# Weighing replacements in a minibinder against archaeal uL5

The target is the large ribosomal subunit protein uL5 from Archaea.

Target sequence: MASMKEIQVEKVTLNIGTGKPGPELEKALKLLEQITGVKPVETKTQKRIPSWSLRPGLSIGAKVTLRGEKAVEVLKRLLDAVEYYIPSKKFDNEGNFSFGIKEYIDIPGMKYNMDIGIMGLEVAVTLKRPGFRIKRRMIKTKKIPRRHRISKEEAIKFMQENFNVKTEQEGEE

Starting binder sequence: SRLMNLIKNIKIAYELIKAGDYSPKARRNFRKFLAHFMMKLRRMQRRGEHPRIVKILIKVVEMIQRMLKAQQ

Backbone model:
Amino acid sequence: MASMKEIQVEKVTLNIGTGKPGPELEKALKLLEQITGVKPVETKTQKRIPSWSLRPGLSIGAKVTLRGEKAVEVLKRLLDAVEYYIPSKKFDNEGNFSFGIKEYIDIPGMKYNMDIGIMGLEVAVTLKRPGFRIKRRMIKTKKIPRRHRISKEEAIKFMQENFNVKTEQEGEE
Amino acid sequence: SRLMNLIKNIKIAYELIKAGDYSPKARRNFRKFLAHFMMKLRRMQRRGEHPRIVKILIKVVEMIQRMLKAQQ
């Protein structure tokens, strides 16, 4: 059985906030589908913002969540777009991290699309450590923690070793 | 590869700008994309990546920028 130290990518979420429904939201949905091959969903506001005539339930963005092998495949393309650089501060203490891509054309395989125009996106990556349960030992001897949180340092090391991520700037930009 | 992505997108921008049938918003978008391409090429140039090709592509992007300006 695999050790409790084995870290995996749980999911990768791509998000584009448009702040309002309309043509920009339609472009965001089209873009996310082109990047991932998966139909995205609309995100809705939970707050009323009277100065913008926004009401609860209005669509203000687009997102798509990827899991499994698809998530890993797309993540590699997204990391290439930022030249595999993720500052350490983007990692939290639960083993998750995020980064932004300013222009979608930096993503390998993407071509400029006049209908979409200029658009960037945010990427959130959730890591996990699969747990295992020793049912017999928990009953007879002692409890083993059912899961272990991923520390910031562990998440950084995992990404460095498995995705060639760099957390420090290496000269000119 | 990153260089091939740039080349493909530079070519697409060139063909669309050469055609000359675009809105003022699209013209602003073209200007921003060309600036983005230049930034990426200059970064590659500073790193010494593909020096001959990058030098040529910088001149191509500069030509396309002039073409866009002249069409206004």
């Amino acid at each position: 059985m695999a050790s409790m130290k084995e870290i995996q990518v749980e999911k990768v979420t791509l998000n584009i906030g448009t702040g309002k429904p309309g043509p920009e939201l339609e472009k965001a949905l089209k873009l996310l589908e082109q990047i991932t091959g998966v139909k995205p969903v609309e995100t809705k506001t939970q707050k009323r913002i009277p100065s913008w005539s926004l009401r609860p339930g209005l669509s203000i963005g687009a997102k798509v969540t990827l899991r499994g092998e698809k998530a890993v495949e797309v993540l590699k393309r997204l990391l290439d777009a930022v030249e595999y650089y993720i500052p350490s501060k983007k990692f939290d203490n639960e083993g998750n991290f995020s980064f932004g891509i300013k222009e979608y054309i930096d993503i390998p395989g993407m071509k400029y699309n006049m209908d979409i125009g200029i658009m960037g996106l945010e990427v959130a990556v959730t890591l996990k450590r699969p747990g295992f349960r020793i049912k017999r030992r928990m009953i007879k001897t002692k409890k083993i923690p059912r899961r272990h949180r991923i520390s910031k340092e562990e998440a950084i090391k995992f990404m460095q070793e498995n995705f060639n991520v760099k957390t420090e700037q290496e000269g000119e930009e | 590869s990153r260089l091939m992505n740039l080349i493909k997108n530079i070519k697409i921008a060139y063909e669309l700008i050469k055609a000359g049938d675009y809105s003022p918003k699209a013209r602003r978008n073209f200007r921003k994309f060309l600036a983005h391409f230049m930034m990426k090429l200059r970064r590659m140039q500073r790193r010494g990546e593909h020096p001959r090709i990058v030098k040529i592509l910088i001149k191509v992007v500069e030509m396309i920028q002039r073409m866009l300006k002249a069409q206004q």

Every structure and outcome here is computed, and none comes from measurement.

## I12L

In the starting design, our first baseline, binder Ile12 on helix 1 rests against target Lys111 and Tyr112. Can its isomer leucine do the same job?

The mutant ranks worse and is set aside. It cannot be placed reliably on the target, so contacts offer no explanation, though side-chain shape may matter here.

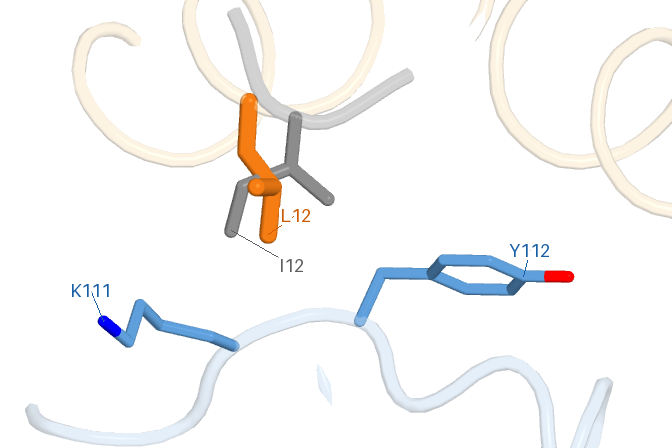
I12L beside target Lys111 and Tyr112, with the old side chain in gray, the new in orange and target residues in blue. Here and below, any dashes link polar atoms that lie close in one sampled model; the text goes by what most predictions agree on, which may be fewer bonds.

## A26Q

Binder Ala26, on helix 2, only grazes target Met114. What does a longer, polar glutamine do here?

It is predicted to boost binding, and A26Q joins the baseline. Gln26 lies against target Met114 and hydrogen-bonds to target Asp115, while binder Phe33 gains contact with target Tyr104. Glutamine probably helps by spanning a gap to this target loop that alanine is too short to fill.

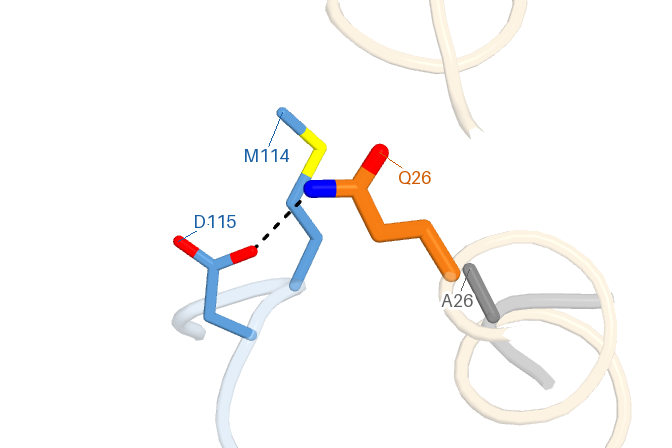
A26Q with target Met114 and Asp115.

## N29G

Binder Asn29, a turn further along, hydrogen-bonds to the backbone of target Met114 and touches target Gly117. What happens when its side chain is removed?

The mutant scores above the baseline and takes its place. The Gly29 backbone hydrogen-bonds to target Tyr112. Binder Lys40 settles against target Asp106, while binder Leu16 and Phe33 lose some packing. Glycine usually costs helix stability, but here it may let the target tyrosine approach the backbone.

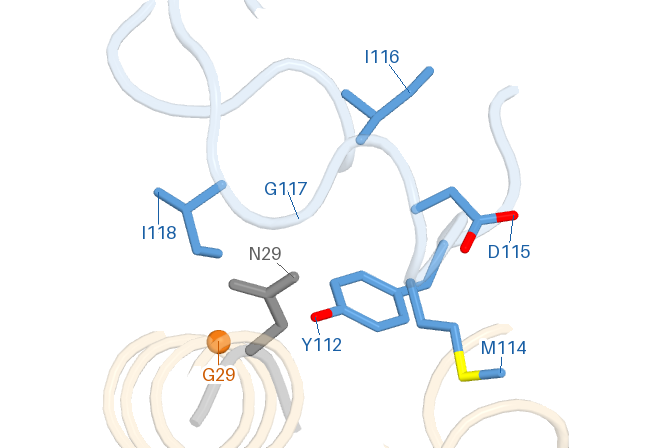
N29G with target Tyr112 and the stretch from Met114 to Ile118.

## H36R

Binder His36, on helix 2, nestles against target Glu103, Ile105 and Asp106, and hydrogen-bonds to the aspartate. How does arginine fare in this acidic neighborhood?

It ranks far worse, so histidine stays. Arg36 forms a salt bridge with target Asp106 and still touches Glu103, but leaves Ile105. Binder Gly29 also loses its hydrogen bond, although other contacts appear elsewhere. The charge pair seems a poor trade for a ring lying against the target's isoleucine.

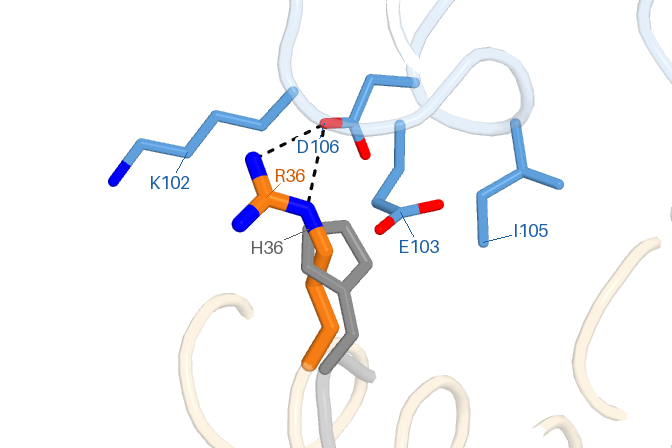
H36R with target Lys102, Glu103, Ile105 and Asp106.

## R2E and R43I

Binder Arg2, on helix 1, forms a salt bridge with target Asp80 and touches target Glu83, which pairs with binder Arg43 on helix 2. What if the first arginine becomes acidic and the second hydrophobic?

The pair is predicted to be strongly deleterious and is dropped. No trustworthy bound arrangement emerges. Neither new side chain could keep those salt bridges, and Glu2 may repel the target's acidic patch, but the two effects cannot be separated.

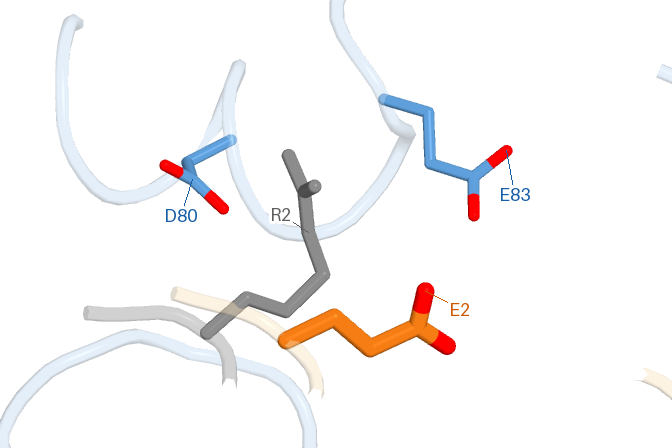
R2E with target Asp80 and Glu83.

## R2Y and N9Y

While binder Arg2 pairs with target Asp80, binder Asn9 on the same helix hydrogen-bonds to the backbone of target Met110 and Tyr112. Can tyrosines serve at both positions?

This mutant scores far below the baseline and is not kept. Its position on the target is uncertain. Losing the positive charge may hurt, as may forcing a large ring where a small amide meets the target backbone; either or both could be responsible.

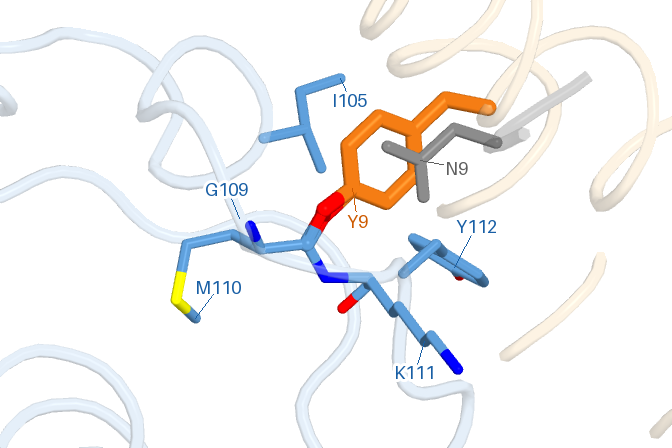
N9Y with target Ile105 and the stretch from Gly109 to Tyr112.

## K8E and F33M

Binder Lys8, on helix 1, has no lasting contact with the target, whereas binder Phe33, on helix 2, leans on target Ile105 and Tyr112. What comes of reversing the lysine's charge and exchanging the ring for flexible methionine?

The mutant outperforms the baseline by a wide margin in silico, and both replacements carry forward. Glu8 forms a salt bridge with target Lys111. Met33 keeps target Tyr112 but gives up Ile105, and binder Gly29 loses its hydrogen bond. Turning a possible repulsion between lysines into attraction could explain the gain, as could an easier fit at position 33.

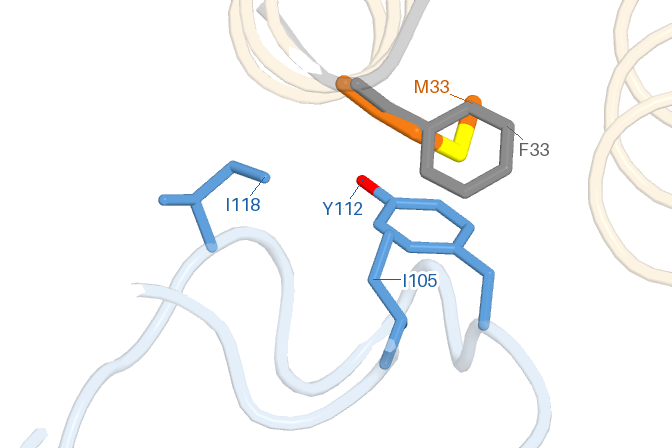
F33M with target Ile105, Tyr112 and Ile118.

## G29D and M33L

Binder Gly29 now just brushes target Tyr112 and Ile118, and binder Met33 sits against that tyrosine. How do aspartate and leucine compare on these adjacent turns?

Together they are predicted to be beneficial, and the mutant becomes the baseline. Both new side chains reach target Ile118, and Leu33 retains target Tyr112. Binder Leu16 regains the tyrosine too, while binder Gln26 loses its hydrogen bond to target Asp115. Fuller packing against the loop plausibly outweighs that loss, though neither replacement can claim the credit alone.

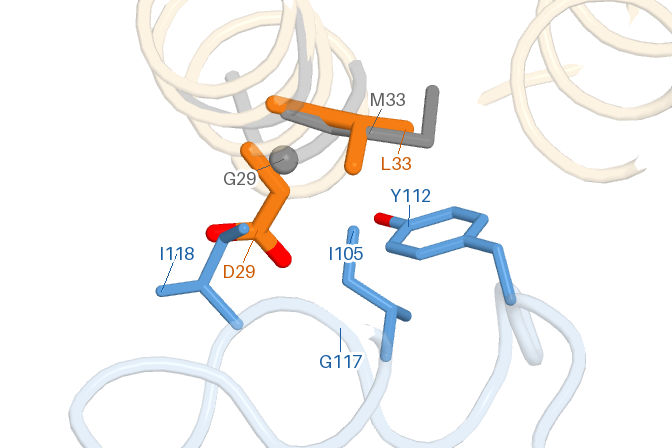
M33L and G29D with target Ile105, Tyr112, Gly117 and Ile118.

## E8K and F30W

Binder Glu8 pairs with target Lys111, and binder Phe30, on helix 2, presses against target Tyr112 and Met114. What follows from restoring lysine while enlarging the ring?

The combination is predicted to diminish binding sharply, and the baseline stands. Trp30 keeps both neighbors and adds a hydrogen bond to target Tyr112, but Lys8 finds no stable partner and binder Gln26 loses its packing with target Met114. Renewed charge repulsion, crowding by tryptophan, or both may be the cause.

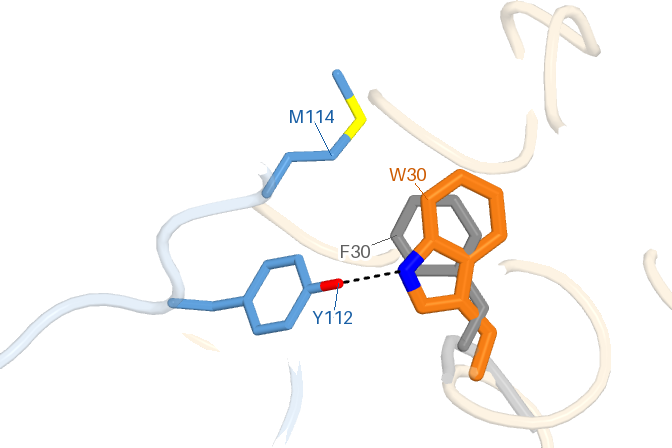
F30W with target Tyr112 and Met114.

## D29N and K40L

On helix 2, binder Asp29 touches target Ile118, and binder Lys40 forms a salt bridge with target Asp106. Does removing both binder charges matter?

The change is predicted to be neutral and is not adopted. Asn29 still meets target Ile118, Leu40 scarcely reaches target Asp106, and binder Lys25 picks up a salt bridge with target Glu24. Neither charge appears essential, although compensating effects could hide a cost.

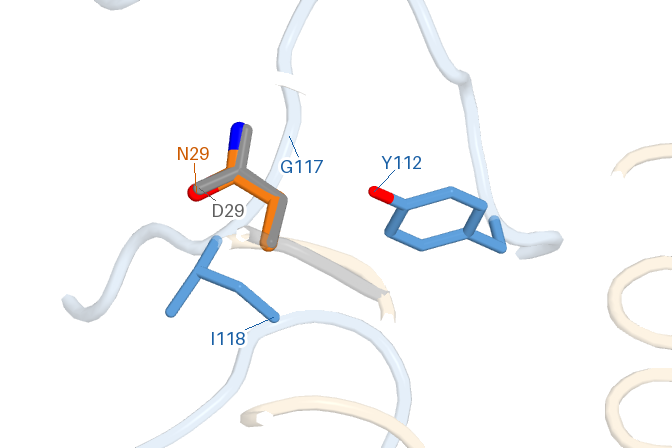
D29N with target Tyr112, Gly117 and Ile118.

## E8H

Binder Glu8 both lies along target Lys111 and pairs with its charge. Can histidine stand in?

The mutant ranks about level with the baseline, which keeps Glu8. His8 touches target Lys111 without a salt bridge, and binder Asp29 gains contact with target Gly117. This suggests that meeting the lysine without a like charge matters more than the salt bridge itself.

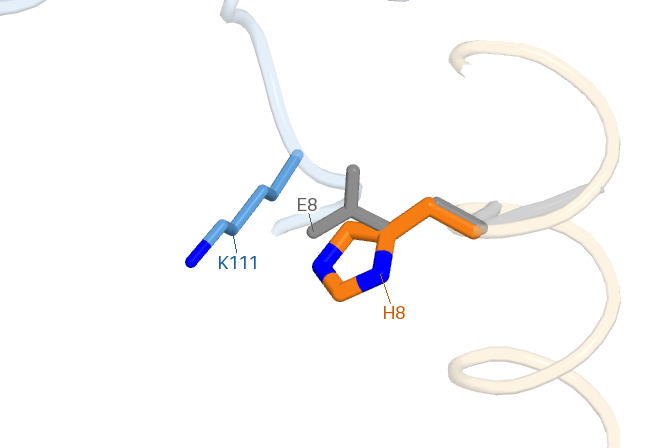
E8H with target Lys111.

## H36F and R46V

Binder His36 hydrogen-bonds to target Asp106 while contacting target Glu103 and Ile105. Further along helix 2, binder Arg46 only skims target Glu173. What if both become hydrophobic?

Predicted binding hardly moves, and neither replacement is kept. Phe36 preserves the histidine's packing without its hydrogen bond, Val46 makes no persistent contact, and binder Asp29 slips off target Ile118. A flat ring may be the main requirement at position 36.

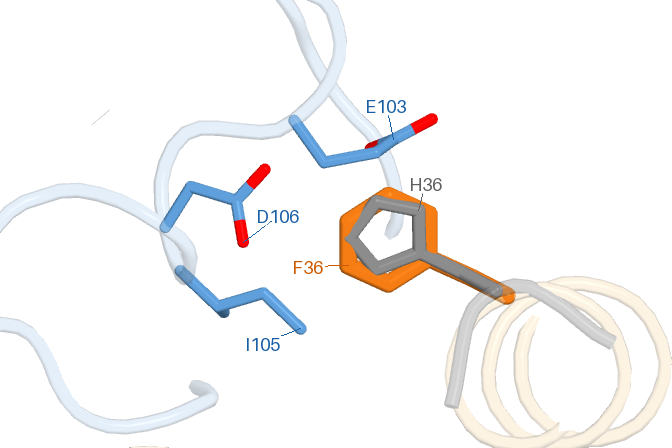
H36F with target Glu103, Ile105 and Asp106.

## D29N and H36Y

Binder Asp29 rests on target Ile118, and binder His36 lies among target Glu103, Ile105 and Asp106. How does the site respond to an amide at 29 and a larger polar ring at 36?

The mutant scores much like the baseline, which is unchanged. Asn29 keeps its contact, and Tyr36 reproduces both the packing and the hydrogen bond to target Asp106. This again points to tolerance of aromatic rings, which hold on to target Ile105 where arginine does not.

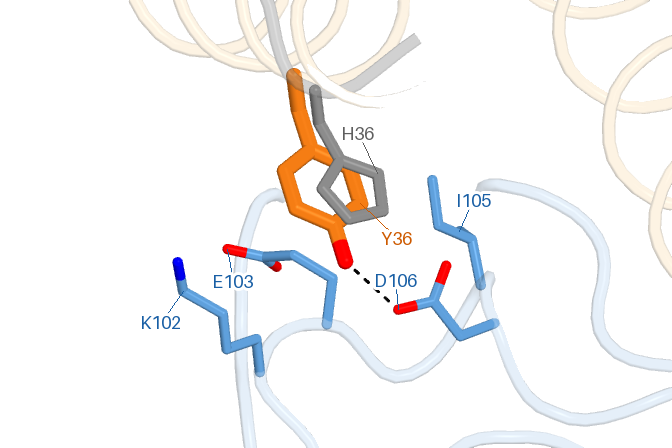
H36Y with target Lys102, Glu103, Ile105 and Asp106.

## K40R

Binder Lys40 pairs with Asp106 in a helix of the target. Does arginine's broader charged group make a difference?

The two perform about equally in silico, so lysine remains. Arg40 makes the same salt bridge, which probably explains the tie.

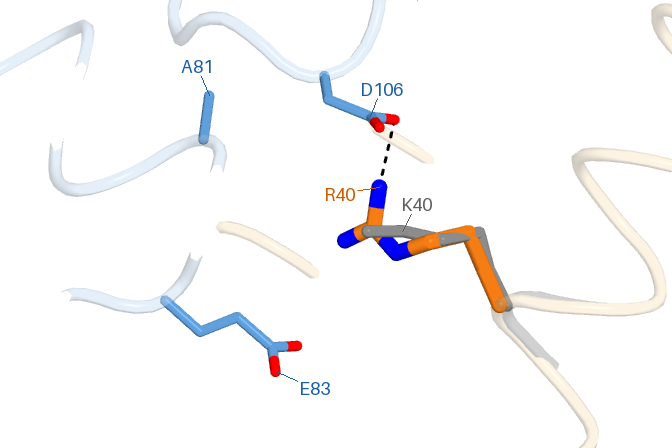
K40R with target Ala81, Glu83 and Asp106.

## R31K

Binder Arg31 sits on helix 2 without any regular partner on the target. What does lysine change?

The replacement is predicted to be neutral and is left out. Lys31 likewise stays off the target, and binder Asp29 gains contact with target Gly117. A conservative exchange outside the interface would be expected to do little.

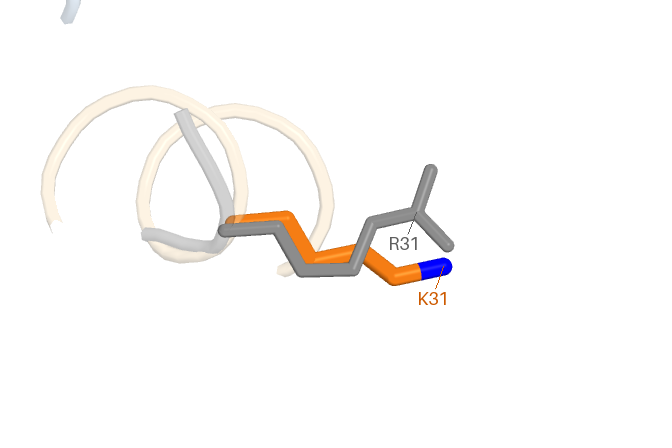
R31K, with no target residue near enough to be drawn.

## The best design and what the predictions favor

The best design is the baseline reached with G29D and M33L. It differs from the start by K8E, A26Q, N29D and F33L, ranks far better, and has a confidently predicted interface.

Final binder sequence: SRLMNLIENIKIAYELIKAGDYSPKQRRDFRKLLAHFMMKLRRMQRRGEHPRIVKILIKVVEMIQRMLKAQQ

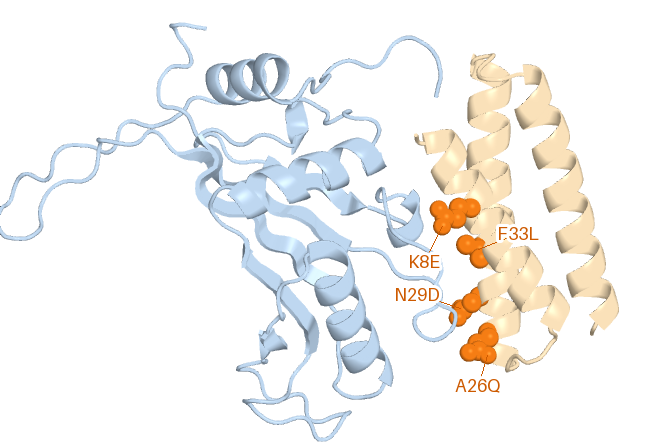
The final complex, with the target in pale blue, the binder in pale orange and side chains that differ from the start as orange spheres.

The predictions favor a hydrophobic face against the target loop bearing Tyr112, Met114 and Ile118, supplied by binder Leu16, Phe30 and Leu33. Binder Gln26 extends it to target Met114, and either aspartate or asparagine at binder position 29 reaches target Ile118. Target Ile105 is met by binder Phe37 and a ring at position 36, where histidine, phenylalanine and tyrosine all appear acceptable.

Along helix 1, the favored design keeps Ile12 against target Lys111, the small amide of Asn9 on the target backbone, and glutamate or histidine at position 8. Binder Arg2, Arg43 and Arg47 offer positive charge to target Asp80 and Glu83, while binder positions 31, 40 and 46 seem more forgiving.

The predictions disfavor leucine at binder position 12 and, more strongly, arginine at 36. They also weigh heavily against R2E with R43I, R2Y with N9Y, and E8K with F30W, although those warnings apply to the pairs and cannot be pinned on either member.